Single edits to a nanobody against a bacterial acetyltransferase

The nanobody covered a stretch of β-sheet on a bacterial acetyltransferase, together with a neighbouring loop and the start of a helix. All structures and effects on binding described here were computed, and none was measured in a laboratory.

Target sequence: MNEIKKDKDKFYIGENSANPIAEITFISTDDNKLIVNHTYVSDSLRGQGIAMKLVEKVIEYARAENKKIVPACSYVDKVMTNKDEYKDILE

Starting nanobody sequence: QVQLQESGGGLVQAGGSLRLSCVASGRISGLDSLVWFRQAPGKERKFVAAIPFRRTYYAESVKGRFTISRDNAKNTVHLQMNSLKPEDTAVYYCHSASENGHDHYWGKGTQVTVSS

Residues are numbered sequentially along each chain, without an antibody numbering scheme. In the starting model, CDR3 lay across the target's strand residues E23, T25, N37, H38 and Y40, while framework aromatics covered target I27 and I35. CDR2 met the target segment from V70 to T81, and CDR1 reached between that segment and the sheet. Each trial was compared with the parent sequence, meaning the best design up to that point.

Trial 1. A50S added a hydroxyl to a CDR2 alanine that rested against target A72. Relative to the parent sequence, predicted binding deteriorated sharply. The nanobody could no longer be placed reliably on the target, so no new contacts could be assigned. A polar group may have been costly in a close, nonpolar contact between two alanines. The edit was dropped.

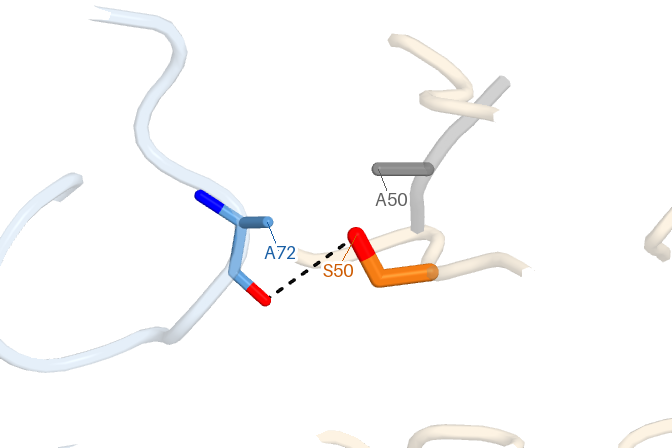
A50S beside target A72, with the old side chain in gray, the new one in orange and the target residue in blue. Each close-up shows one of several predicted models, with close polar atoms joined by dashes; the text counts only contacts that most of the models share.

Trial 2. A59T changed a CDR2 residue that had no consistent contact with the target. The predicted effect on binding was essentially null. The threonine formed a hydrogen bond to target D30, but such a bond to a loop at the interface rim may do little more than replace one to water. A59 was retained.

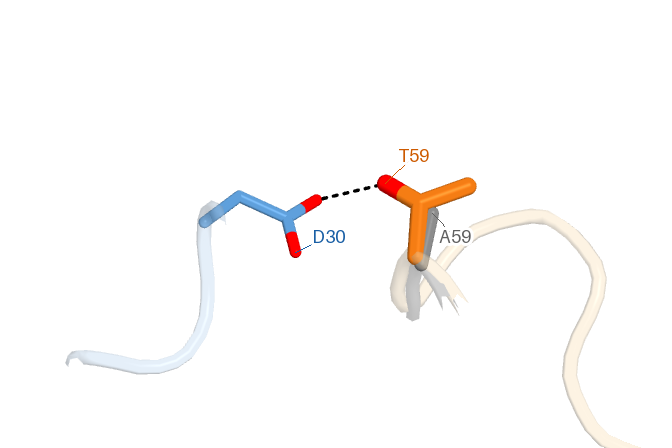
A59T near target D30, with the old binder superimposed on the new pose.

Trial 3. H102P replaced a CDR3 histidine that lay against target P20 and Y40. In a word, the prediction was better, and this design became the parent sequence. The proline stayed on target Y40 as the pose shifted. Binder E44 gained a salt bridge to target K8, binder Y57 reached target I35, and binder E99 hydrogen-bonded to target S74, while binder H104 left target T25. Proline restricts the backbone and sits well against aromatic rings, and either property could have helped.

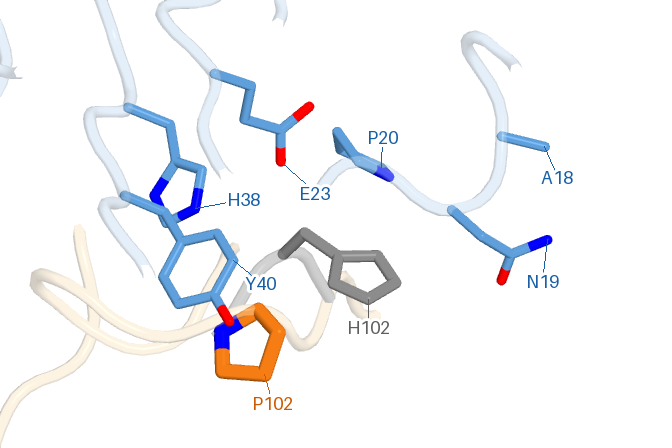
H102P among target residues including P20, E23, H38 and Y40.

Trial 4. F53R put a positive charge in place of a CDR2 phenylalanine that covered target A72, C73 and D77. Modelled binding deteriorated relative to the parent sequence, and F53 was kept. The arginine formed a salt bridge with target D77 and lay along S74 and K78, but left A72 and C73. The pose shifted, exchanging several polar contacts and separating binder V35 from target I27. The new charge pairing apparently did not make up for losing a flat ring over the target loop.

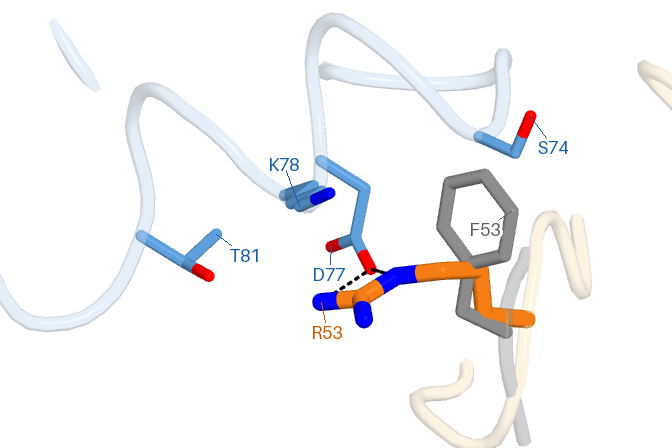
F53R with target S74, D77, K78 and T81, the old binder overlaid on the new pose.

Trial 5. F53M exchanged the same ring, on target A72, C73 and D77, for a flexible nonpolar chain. The computed effect on binding was unfavorable, and the edit was discarded. The methionine touched only target S74. Binder D32 gained contact with target C73, but binder V35 lost target I27 and binder E60 lost target D30. Hydrophobicity alone seemed insufficient here, which suggested that the shape of the ring mattered.

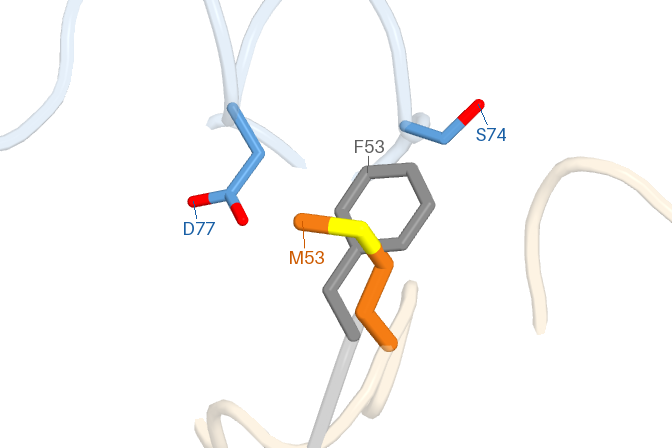
F53M with target S74 and D77, the old binder overlaid on the new pose.

Trial 6. A97P altered a CDR3 alanine that sat against target H38. The predicted result was better, and the parent sequence now carried A97P+H102P. The proline contacted target N37 as well as H38, and binder S33 settled against N37, with hydrogen bonds involving the backbone of each. Binder D32, Y57 and E99 lost contacts with target H38, I35 and S74, respectively. The ring probably filled space over the strand and steadied CDR3, allowing a closer fit around target N37 that outweighed those losses.

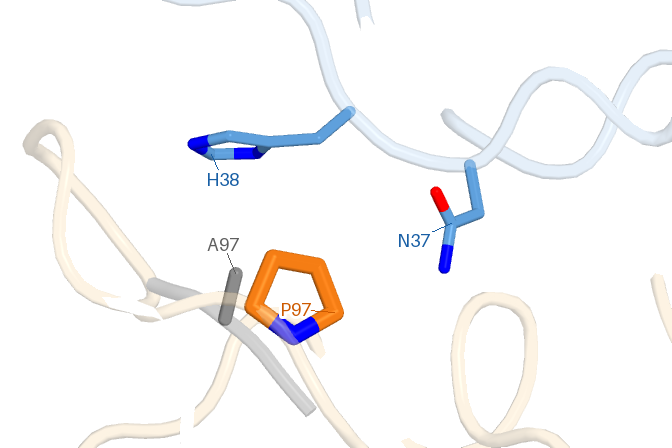
A97P beside target N37 and H38.

Trial 7. S33D introduced a carboxylate at the CDR1 serine that nestled against target N37 and hydrogen-bonded to the backbone of N37 and A72. Against the parent sequence, predicted binding deteriorated greatly. The aspartate only grazed those residues, and binder P97 lost its contact with target N37. The site probably required a small hydrogen-bond donor, whereas the aspartate side chain is larger, cannot donate and is costly to bury. S33 stayed.

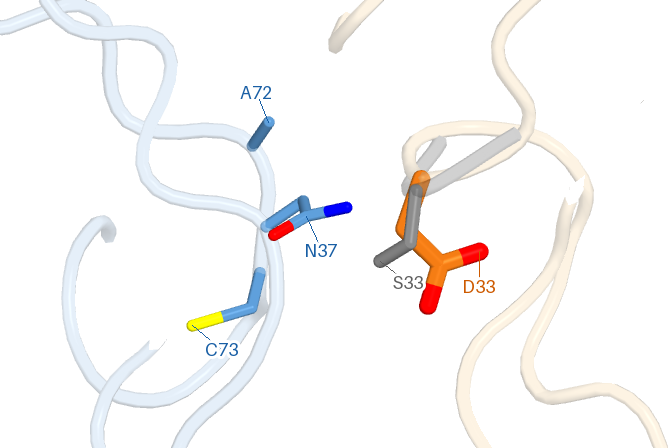
S33D with target N37, A72 and C73.

Trial 8. P52L replaced a CDR2 proline in contact with target A72. Its expected effect on binding was unfavorable, so the proline was kept. The leucine still met target A72, and binder S61 gained a hydrogen bond to target D30, but binder S33 lost its packing and hydrogen bonds with target N37. The extra bulk or the freer backbone may have disturbed the seating of neighbouring CDR1.

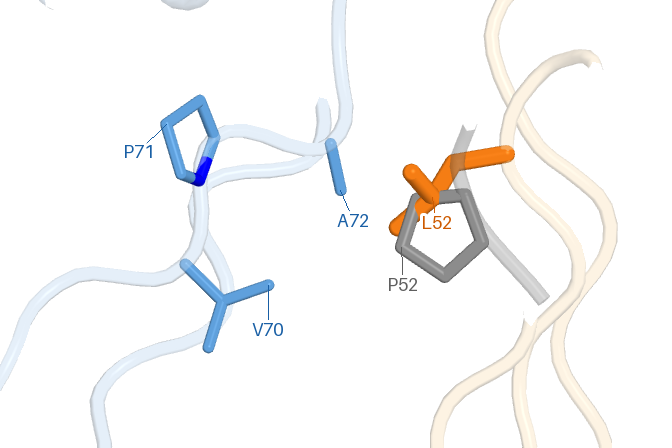
P52L next to target V70, P71 and A72.

Trial 9. D103T removed a negative charge from a CDR3 position that made no lasting contact with the target. In a word, the prediction was neutral, and the parent sequence stood. The threonine did not engage the target either, consistent with a side chain that contributed little even though its neighbours lay in the interface.

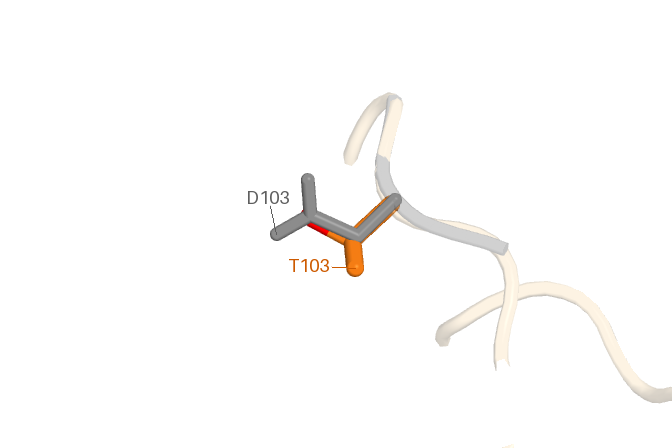
D103T, with no target residue near enough to be drawn.

Trial 10. F53Y added a hydroxyl to the CDR2 ring, which in this parent sequence covered target P71, A72, C73 and D77. Predicted binding remained about the same, and the edit was not adopted. The tyrosine preserved all of that packing and added hydrogen bonds to the backbone of target C73 and S74. Taken with the arginine and methionine results, this pointed to the aromatic ring as the useful feature. The new bonds may only have repaid the cost of taking the hydroxyl out of water.

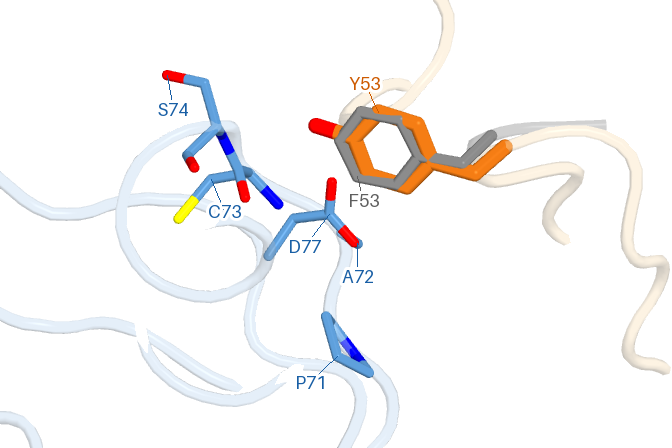
F53Y with target P71, A72, C73, S74 and D77.

Trial 11. E99S shortened and neutralized a CDR3 glutamate that no longer had a stable target contact. The modelled effect on binding was negligible, and E99 remained. The serine also stayed clear of the target, so neither length nor charge appeared important at this position.

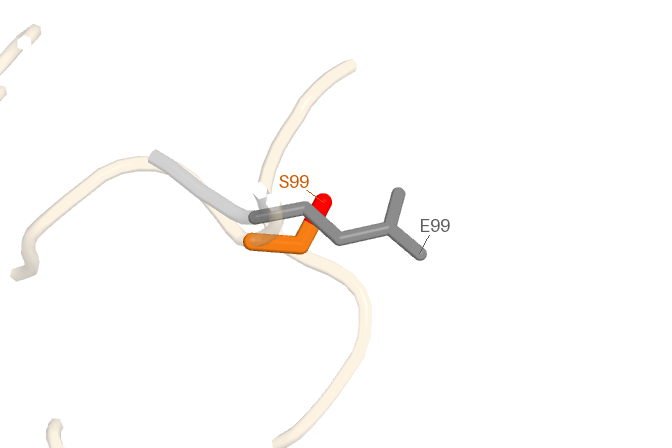
E99S, with no target residue within drawing range.

Trial 12. A59G removed the methyl group of a CDR2 alanine that now lightly brushed target D30. The computed outcome was neutral, leaving the parent sequence as it was. The glycine was just as marginal a partner for target D30. With threonine also tolerated earlier, the position seemed to bear little of the interface.

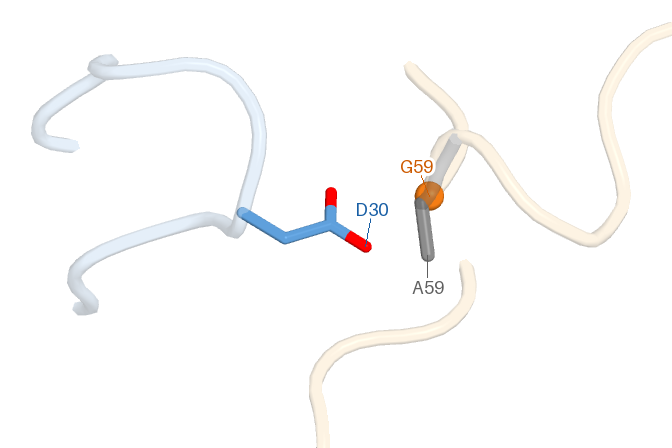
A59G near target D30.

Trial 13. S98D placed a negative charge at a CDR3 serine on the fringe of target H38. Relative to the parent sequence, predicted binding was essentially unchanged, and S98 was kept. The aspartate made only glancing contact with target H38. A carboxylate can pair with histidine, but this one was presumably not positioned to do so.

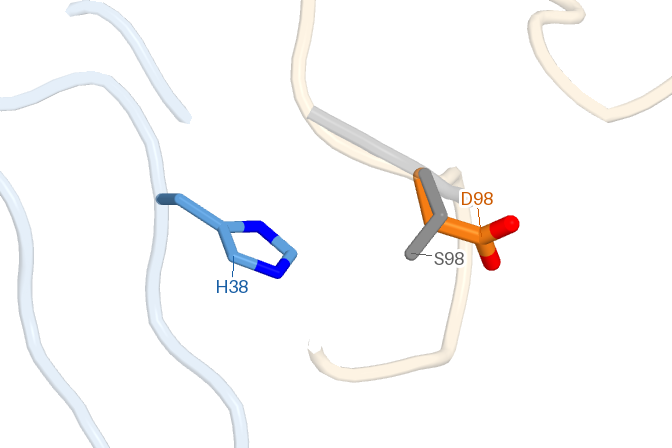
S98D near target H38.

Trial 14. G101W built a large aromatic side chain onto a CDR3 glycine whose backbone hydrogen-bonded to target H38. The predicted effect on binding was unfavorable, and the edit was set aside. The backbone bond survived, so the contacts did not explain the decline. Possibly the loop favored a conformation that glycine adopts more easily, and the tryptophan found no packing to compensate.

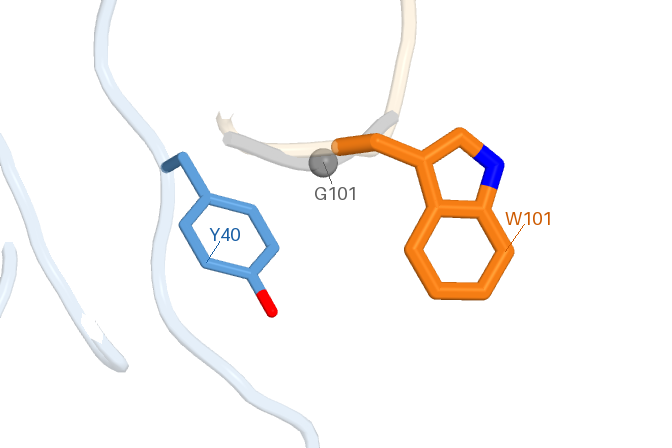
G101W with target Y40.

Trial 15. S98E put a longer acidic side chain at the CDR3 serine that skirted target H38. In short, the prediction was neutral, and the parent sequence was retained. Despite its reach, the glutamate engaged target H38 no more than serine or aspartate had, suggesting that an acid here had no useful partner.

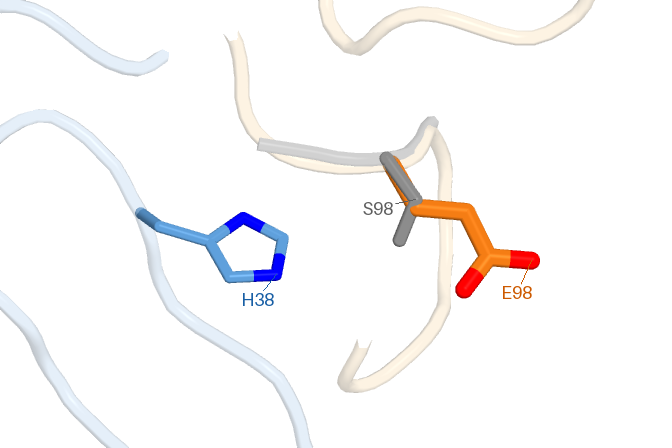
S98E near target H38.

Trial 16. P102H restored the original CDR3 histidine in place of the proline, which by now rested on both target P20 and Y40. Modelled binding deteriorated, and P102 was kept. The histidine touched target N19 as well as P20 and Y40, but binder P97 lost contact with target N37. Proline was thus preferred at binder position 102 with or without A97P, probably for the shape it gave the loop more than for the surface it covered.

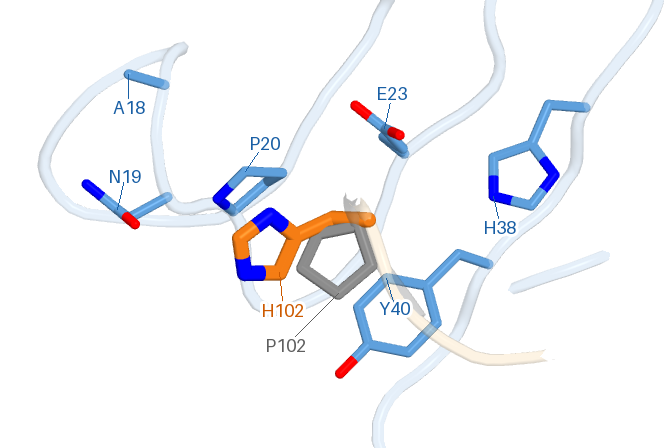
P102H among target residues including N19, P20, H38 and Y40.

Trial 17. D32N converted a CDR1 aspartate, by then only in faint contact with target A72, to its neutral amide. The computed effect on binding was close to null, and D32 stayed. The asparagine was equally peripheral. The aspartate had hydrogen-bonded to target H38 and S74 in the starting model, but its charge appeared dispensable in the later pose.

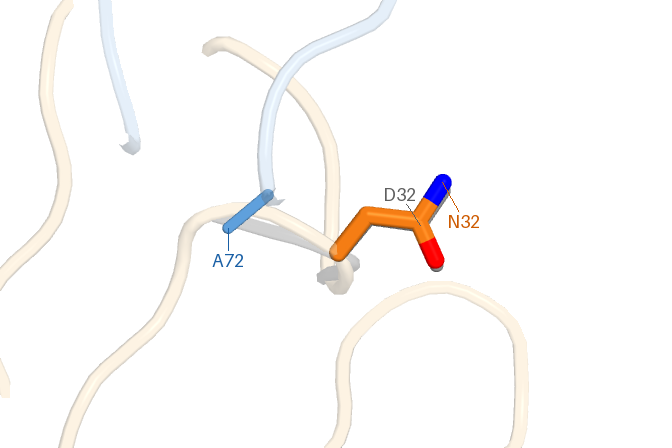
D32N near target A72.

Trial 18. S33L substituted a branched nonpolar side chain for the CDR1 serine that hydrogen-bonded to target N37 and A72. The prediction was much worse, and the edit was rejected. The leucine scarcely reached either residue, although the backbone of binder S98 gained a hydrogen bond to target H38. Since a charged and a nonpolar replacement both fared poorly, the serine's small size and hydroxyl were the likely requirements.

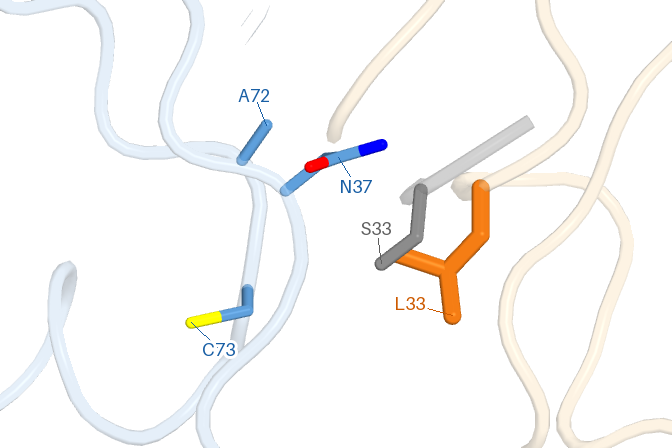
S33L with target N37, A72 and C73.

The best design overall was A97P+H102P. It was predicted to bind far better than the starting nanobody, and its interface was modelled with confidence.

Final nanobody sequence: QVQLQESGGGLVQAGGSLRLSCVASGRISGLDSLVWFRQAPGKERKFVAAIPFRRTYYAESVKGRFTISRDNAKNTVHLQMNSLKPEDTAVYYCHSPSENGPDHYWGKGTQVTVSS

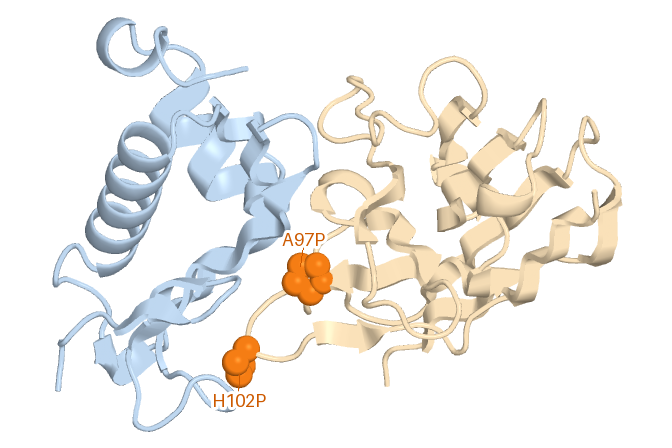
The whole final complex, with the target in pale blue, the binder in pale orange and the side chains of A97P+H102P as orange spheres.

For this target, the predictions favored a close fit around its N37, H38 and A72. On the binder, that meant a small hydroxyl at position 33 to bond with the target backbone, alanine at 50 and proline at 52 against target A72, and an aromatic ring, phenylalanine or tyrosine, at 53 over target P71 to C73 and D77. In CDR3 they favored proline at 97 on target N37 and H38, glycine at 101, and proline at 102 against target P20 and Y40.

Other binder residues completed the modelled interface but were never varied. Binder V35, F37 and F47 covered the nonpolar patch around target I27, binder Y57 lay on target V70, and binder H104 hydrogen-bonded to target E23. Binder E44 and K63 formed salt bridges with target K8 and D31, respectively.

The predictions weighed most heavily against a larger or charged residue at binder position 33 and a polar one at 50. They also disfavored leucine at 52, loss of the ring at 53, tryptophan at 101 and histidine at 102. The edits tried at binder positions 32, 59, 98, 99 and 103 made little difference, and a new hydrogen bond or salt bridge from an edited side chain was not in itself enough to improve predicted binding.